The target was an acylphosphatase from Paracoccaceae, possibly a single domain of it.

Target sequence: MAAIIHERFVLSGDVGAPEFPAWIARHAARLGLQARMGPRSAGRLELTVGGPPDLVDAMELGCSLGPIGVWVETVDRESIGPEGARNVP

Starting nanobody, numbered sequentially along the chain: QVQLVESGGGLVQAGGSLRLSCAASGRTSSIYLMGWFRQAPGKERDIVAAIRTSDDRTYYADSVKGRFTISRDNAKNTVYLQMNSLKPEDTAVYYCNALAYLPGSTPTRMSWGQGTQVTVSS

Structure prediction before any mutation:
């Protein structure tokens, strides 16, 4: 049984498409993950993700793909410790 | 910096099998995560399976668990998707994707394949 991990994803690129947050929510729902949207702009999108490591990997790969009209240039993952998890927005 | 070439698609009857391949070339030592997606007509691309290169940890979508197996050949930087007990609902274009570190350790999506068509007839 895999442990639950909490991570912050920072997506950079052409990620400001209005349909991208809904796409992310659908992807997270299909995986059974909890994902919480953070700050967004045309070039940057943050979210936090909690779940088993294999599902978090699948989430990262899916976020890097995105829907048509989105171009994710980079994905940065940062582990959130117990303190960081308590402060997830 | 990383190029991906998919192969192995085709037409198959329900209950049949296919093996997809995704060969990576270029700066392949920096690849840390690879996976397969599919897009059926009129649907969004959806994840099928993924594998982490450091420990071969795998993920499978519920719709394919027990029927599909993702694996890789460490020596060839090639990822396979063995698809057994195929159903008409598996009909889609299958895409390979990989994530690799850029110089300086920032992870990035490096490449997509062009896709390979899988058609499962009833």
């Amino acid at each position: 049984m895999a442990a639950i991990i909490h991570e912050r994803f920072v997506l950079s690129g052409d990620v400001g498409a209005p349909e991208f947050p809904a796409w992310i929510a659908r992807h997270a729902a299909r995986l059974g993950l909890q994902a919480r949207m953070g700050p967004r702009s045309a070039g940057r999108l943050e979210l936090t993700v909690g779940g088993p490591p294999d599902l978090v990997d699948a989430m990262e790969l899916g976020c890097s793909l995105g829907p048509i009209g989105v171009w994710v240039e980079t994905v940065d993952r940062e582990s959130i410790g117990p303190e960081g998890a308590r402060n997830v927005p | 910096q990383v190029q991906l070439v998919e192969s192995g698609g085709g037409l198959v009857q329900a209950g049949g099998s296919l093996r997809l391949s995704c060969a990576a070339s270029g700066r392949t030592s920096s690849i840390y995560l690879m996976g397969w997606f599919r897009q059926a007509p009129g649907k969004e691309r959806d994840i099928v399976a993924a594998i982490r290169t450091s420990d071969d940890r795998t993920y499978y979508a519920d719709s394919v668990k027990g029927r599909f197996t993702i694996s890789r050949d460490n020596a060839k930087n090639t990822v396979y998707l063995q698809m057994n007990s195929l159903k008409p609902e598996d009909t889609a274009v299958y895409y390979c994707n990989a994530l690799a570190y850029l110089p300086g350790s920032t992870p990035t999506r490096m490449s997509w394949g062009q896709g390979t068509q899988v058609t499962v007839s009833s």

All structures were computed, and every effect on binding was inferred from a model's assessment of the interface rather than measured.

The first step, Leu33Pro + Leu99Tyr + Thr106Tyr, gave a large predicted loss and was discarded. The model could not place this variant reliably. In the starting binder, Leu33 of CDR1 and Leu99 of CDR3 both lay against target Leu61, and also met target Asp57 and Glu60, respectively, while Thr106 only grazed target Thr74. Disturbing the hydrophobic cover of Leu61 may have been costly, but the three effects could not be separated.

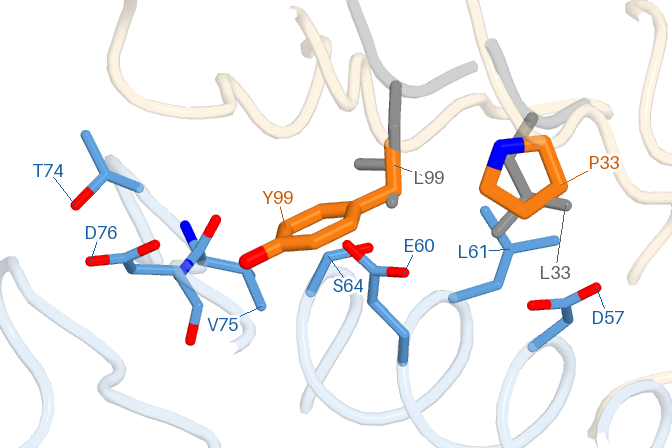
Leu99Tyr and Leu33Pro on the earlier design's pose near target Asp57, Glu60 and Leu61, with old side chains gray, new ones orange and target residues blue. The close-ups each come from a single predicted structure, whose polar contacts are dashed; only those that persist from model to model count as bonds in the text.

Tyr59Asn, in CDR2, was predicted to be strongly deleterious, and the starting design was retained. The tyrosine had covered a helical patch formed by target Leu31, Asp54, Leu55 and Ala58. A small polar amide probably suited this mostly nonpolar surface poorly, although no dependable pose was obtained to show it.

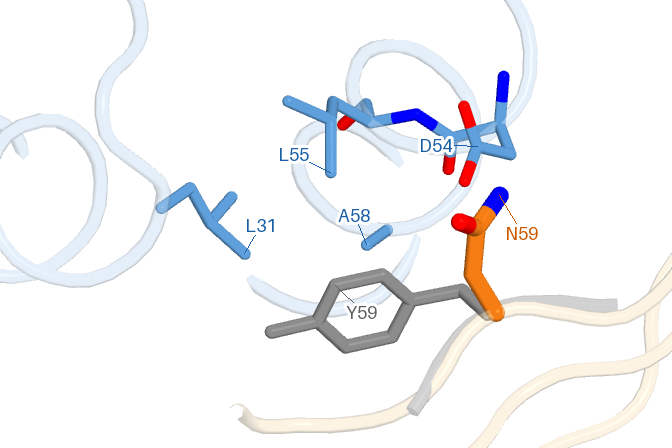
Tyr59Asn on the earlier design's pose, beside target Leu31, Asp54, Leu55 and Ala58.

With Tyr32His, in CDR1, computed binding went up, and the variant became the best design so far. Histidine kept the tyrosine's hydrogen bond to target Glu60 without packing against it. In CDR3, Leu102 gained contact with target Thr74, Pro107 with Asp76, and Thr108 formed a hydrogen bond to Glu60, while framework Ile47 left target His27. The smaller ring may have let CDR3 settle closer to the target's strand.

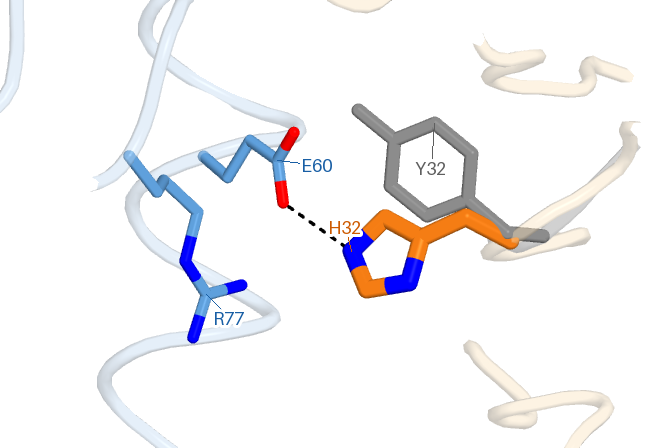
Tyr32His, with target Glu60 and Arg77.

Arg52Tyr + Pro107Leu + Arg109Tyr was expected to be a much weaker binder and was not kept. Binder Arg52 and Arg109 had formed salt bridges with target Asp57 and Glu73, respectively, and Pro107 had rested on target Thr74 and Asp76. Removing two positive charges that faced acidic residues, along with a loop-stiffening proline, could have contributed, but the variant had no reliable pose to examine.

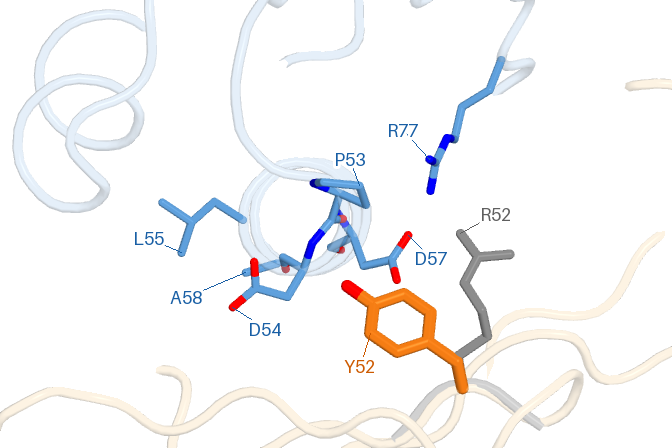
Arg52Tyr on the earlier design's pose, near target Asp54, Asp57, Ala58 and Arg77.

Tyr59Gly made binding far less likely, by the model, and was set aside. Glycine only brushed target Asp54 and Leu55. Binder Ile47 and Ala50 partly replaced the ring, the former reaching target His27 and Leu31 and the latter Ala58. However, binder His32 lost its hydrogen bond to target Glu60, Arg45 its contact with Leu65, and Leu102 its contact with Thr74. In this background, removing the ring appeared to loosen distant parts of the interface.

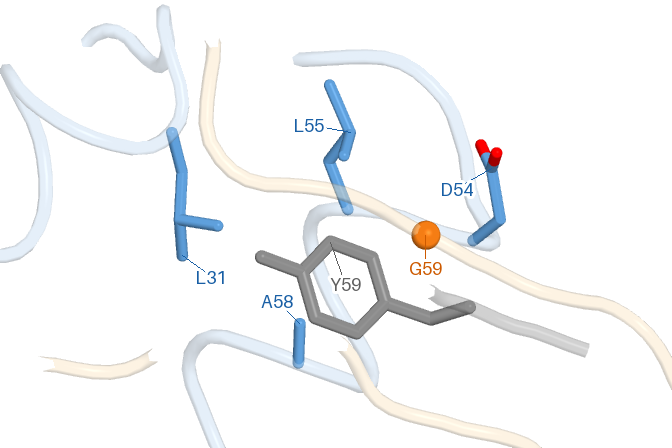
Tyr59Gly, with target Leu31, Asp54, Leu55 and Ala58.

Met34Gln was predicted to be neutral and was not adopted. Neither side chain at this CDR1 position made steady contact with the target. A hydrogen bond between framework Glu44 and target Trp23 disappeared at no evident cost.

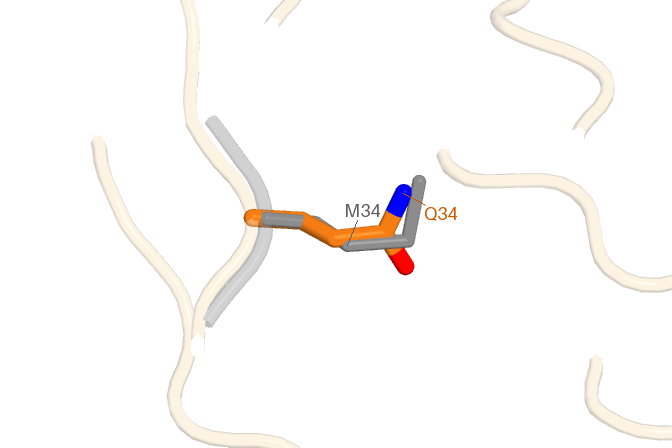
Met34Gln, with no target residue close enough to be drawn.

The next step, Pro103Gly + Thr106Gly + Met110Pro in CDR3, produced a predicted gain and was carried forward. Binder Met110 had lain on target Leu61 and Ser64, whereas proline bridged Ser64 and Val72, between helix and strand. Gly106 gave up the threonine's hydrogen bond to target Asp76, and position 103 stayed clear of the target. Binder Ile47 regained target His27, while the Leu102 contact with target Thr74, the Thr108 bond to Glu60 and the Arg109 salt bridge with Glu73 were lost. Two flexible glycines and a relocated proline may have let the loop fit better despite fewer polar contacts, though no single mutation could be credited.

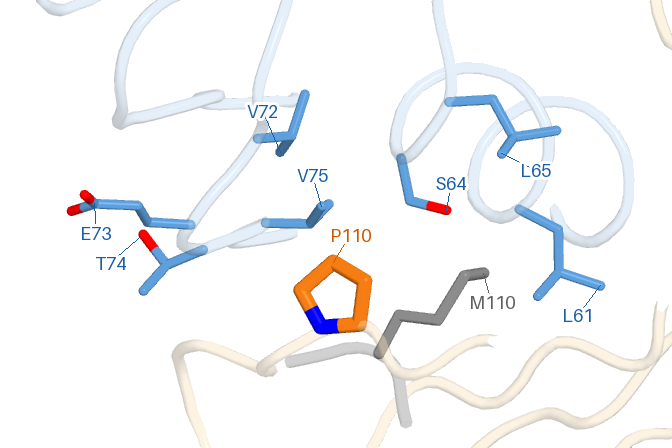
Met110Pro, with target Leu61, Ser64, Leu65 and Val72.

Thr53Pro + Tyr59Gly, both in CDR2, was predicted to be beneficial and became the best design so far. Binder position 53 made no steady target contact as either residue, and Gly59 only skimmed target Asp54. As before, binder Ile47 reached target Leu31 and Ala50 reached Ala58, but this time the distant losses did not recur, and binder Leu99 gained contact with target Val75. Since Tyr59Gly alone had caused a large predicted loss, its effect evidently depended on context. The new proline may have stiffened CDR2, or the remodelled CDR3 may have held the pose.

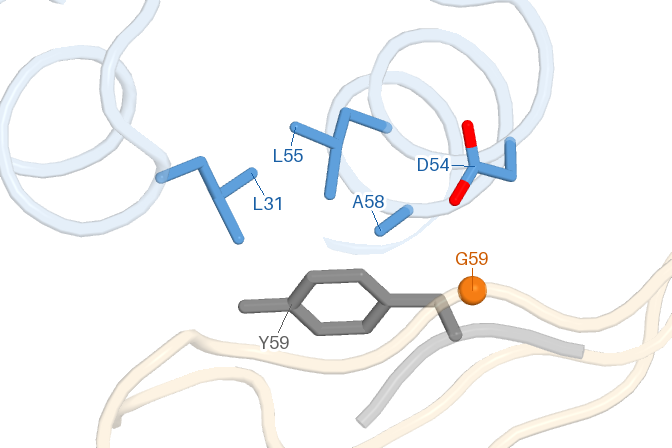
Tyr59Gly, beside target Leu31, Asp54, Leu55 and Ala58.

When Met34Gln was tried in this background, computed binding was essentially unchanged, and methionine stayed. Both side chains made only marginal contact with target Leu61, and an added contact between binder Ile47 and target Gly62 brought no clear benefit.

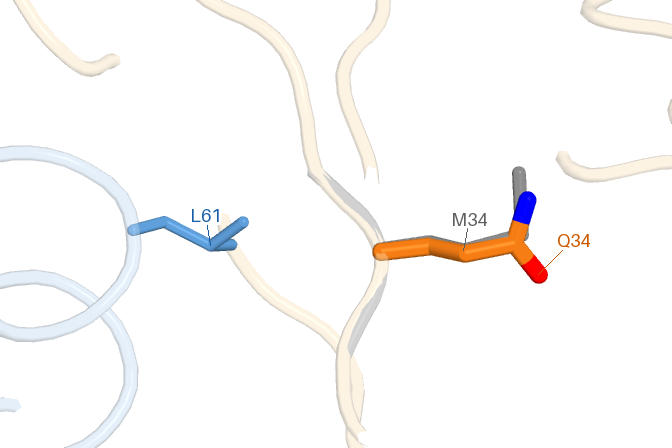
Met34Gln, near target Leu61.

Asp55Thr + Thr58Ala, in CDR2, gave a predicted loss and was dropped. Before and after, binder position 55 had no steady contact and position 58 hardly reached target Asp54. Binder Arg52 gained a salt bridge with target Asp57, and binder Asp62 a backbone hydrogen bond with target Arg30. However, binder Leu33 left target Leu61, and binder Arg57 left target Pro53 and Asp54. The mutations probably acted through loop shape, with the new polar contacts failing to offset the lost packing.

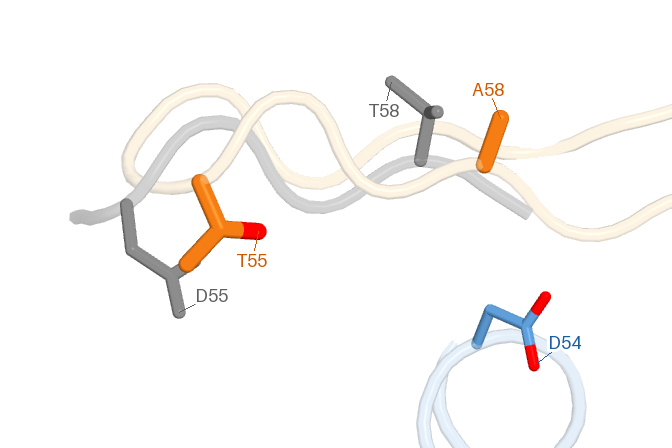
Thr58Ala and Asp55Thr, with target Asp54.

Computed binding fell sharply with Leu33Gln + Thr58Pro, which was also rejected. Binder Leu33 had spanned target Asp57, Glu60 and Leu61. Glutamine kept only Asp57, adding a hydrogen bond to its backbone. Binder Pro58 remained marginal to target Asp54. Binder Arg52 gained packing and a salt bridge with target Asp57, but Leu99 lost target Val75. A polar side chain beside the hydrophobic Leu61 was a plausible cause, although the proline may also have distorted CDR2.

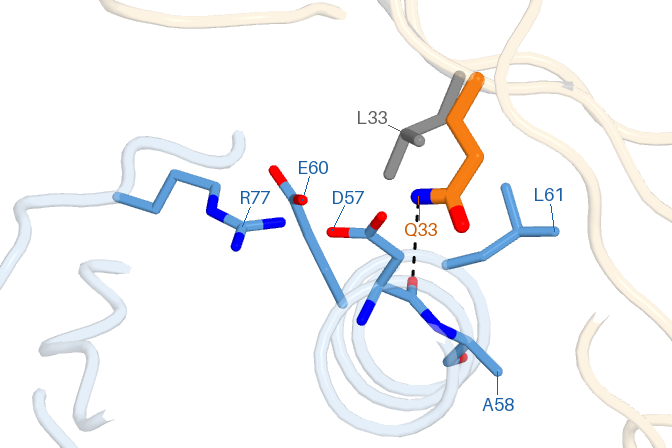
Leu33Gln, with target Asp57, Ala58, Glu60 and Leu61.

Thr108Ser made binding neither more nor less likely, by the model, so threonine was retained. Serine preserved both the backbone pairing with target Val75 and the additional hydrogen bond to that residue's backbone, suggesting that the threonine methyl group mattered little. Binder His32 lost its bond to target Glu60 without an apparent penalty.

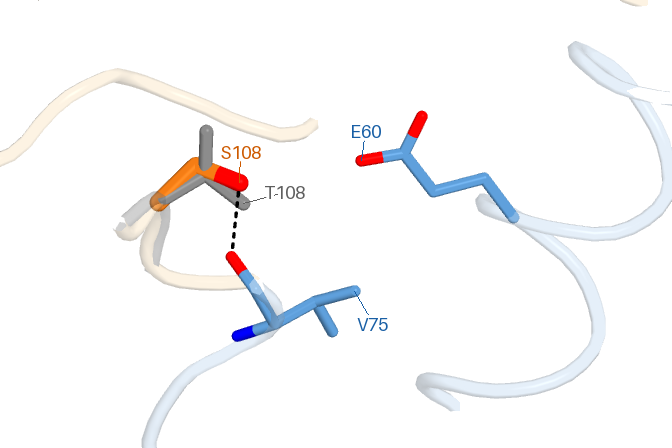
Thr108Ser, with target Glu60 and Val75.

Leu33His + Arg52Phe + Pro107Tyr was predicted to be strongly deleterious and was discarded. The model found no trustworthy placement for it. Binder Leu33 had covered target Asp57, Glu60 and Leu61, and Pro107 had rested on target Asp76. Binder Arg52 had been near the like charge of target Arg77, but any relief from removing it was not apparent. Three new aromatic rings may have crowded the interface, though their individual effects were unresolved.

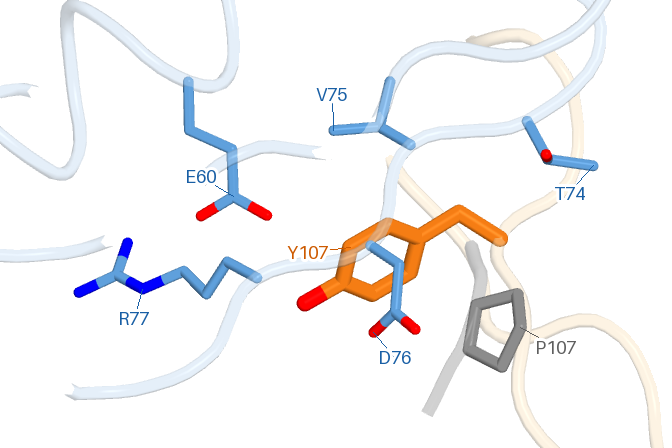
Pro107Tyr on the earlier design's pose, near target Thr74, Val75, Asp76 and Arg77.

Ser54Gly + Ser105Asn + Thr108Ser brought no appreciable predicted change and was not carried forward. Binder positions 54, in CDR2, and 105, in CDR3, had no stable target contact before or after. Ser108 again maintained the bonds to target Val75, and the loss of the His32 bond to target Glu60 and of Leu99 packing on Val75 was tolerated.

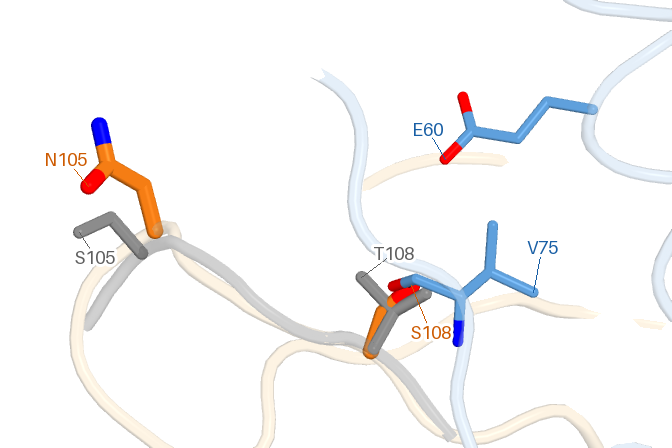
Thr108Ser and Ser105Asn, with target Glu60 and Val75.

Gly106Asp + Thr108Ser was likewise predicted to be neutral, leaving the best design so far in place. Binder Gly106 had only grazed target Val75 and Asp76. Aspartate packed against target Asp76 and Arg77 but brought its negative charge near Glu60 and Asp76, so added contact and repulsion may have cancelled. Ser108 kept its bonds to target Val75, and binder His32 again lost its bond to Glu60.

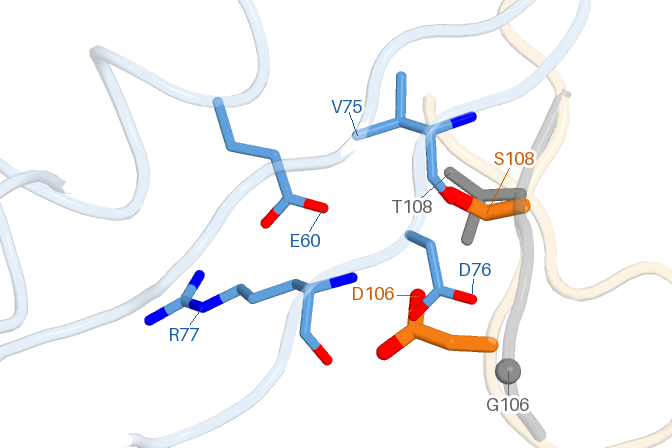
Thr108Ser and Gly106Asp, with target Glu60, Val75, Asp76 and Arg77.

Arg57Ser, in CDR2, was expected to be a weaker binder and was not kept. The arginine had lain across target Pro53 and Asp54 at the start of a helix, whereas serine only just reached target Asp57. Binder Leu33 also lost target Leu61. New contacts from framework Glu44 and Arg45 to target His27, and from Arg45 to Gly66, did not compensate. A long, positively charged side chain probably suited this acidic end of the helix better.

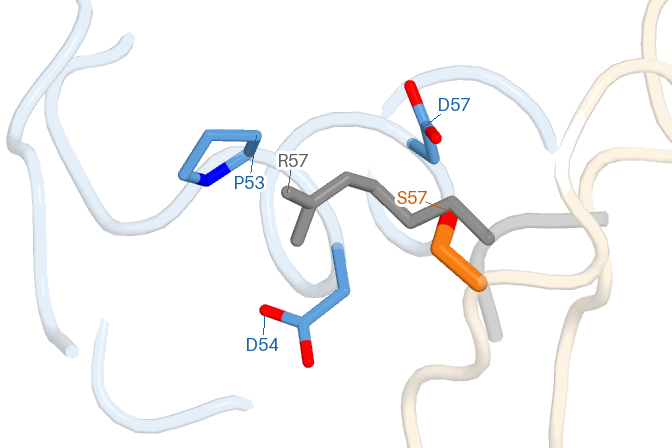
Arg57Ser, with target Pro53, Asp54 and Asp57.

The best design overall carried Tyr32His + Thr53Pro + Tyr59Gly + Pro103Gly + Thr106Gly + Met110Pro. It had a confidently modelled interface and was expected to be a much stronger binder than the starting nanobody.

Final sequence: QVQLVESGGGLVQAGGSLRLSCAASGRTSSIHLMGWFRQAPGKERDIVAAIRPSDDRTGYADSVKGRFTISRDNAKNTVYLQMNSLKPEDTAVYYCNALAYLGGSGPTRPSWGQGTQVTVSS

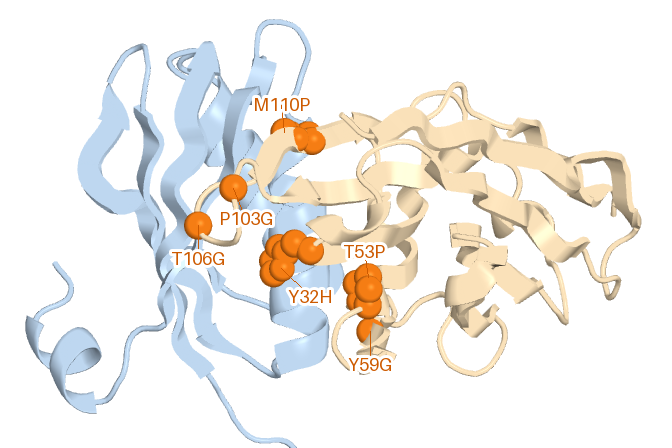
The whole final complex, with the target pale blue, the binder pale orange and the side chains that differ from the start as orange spheres.

The predictions favored hydrophobic cover of the target's helical face. Binder Leu33 and Leu99 lay on target Leu61, Phe37 and Arg45 on Leu65, and Ile47 and Ala50 on the patch of His27, Leu31 and Ala58. At the edges, they favored a long side chain such as binder Arg57 over target Pro53 and Asp54, and histidine over tyrosine at binder position 32, beside target Glu60. Acidic framework residues Glu44 and Asp46 complemented target Arg26 and Arg30, although neither was varied. Along the target's strand, the preferred CDR3 paired with the Val75 backbone through threonine or serine at 108, flanked by Pro107 on target Asp76 and Pro110 on Ser64 and Val72.

The predictions argued against shortening binder Arg57 to serine, and against removing Tyr59 without accompanying loop changes. Every variant that replaced binder Leu33, or put aromatics at 52 together with larger residues at 107, gave a large predicted loss, though always with several mutations present. In the model, extra salt bridges and hydrogen bonds did not rescue designs that gave up packing on target Leu61.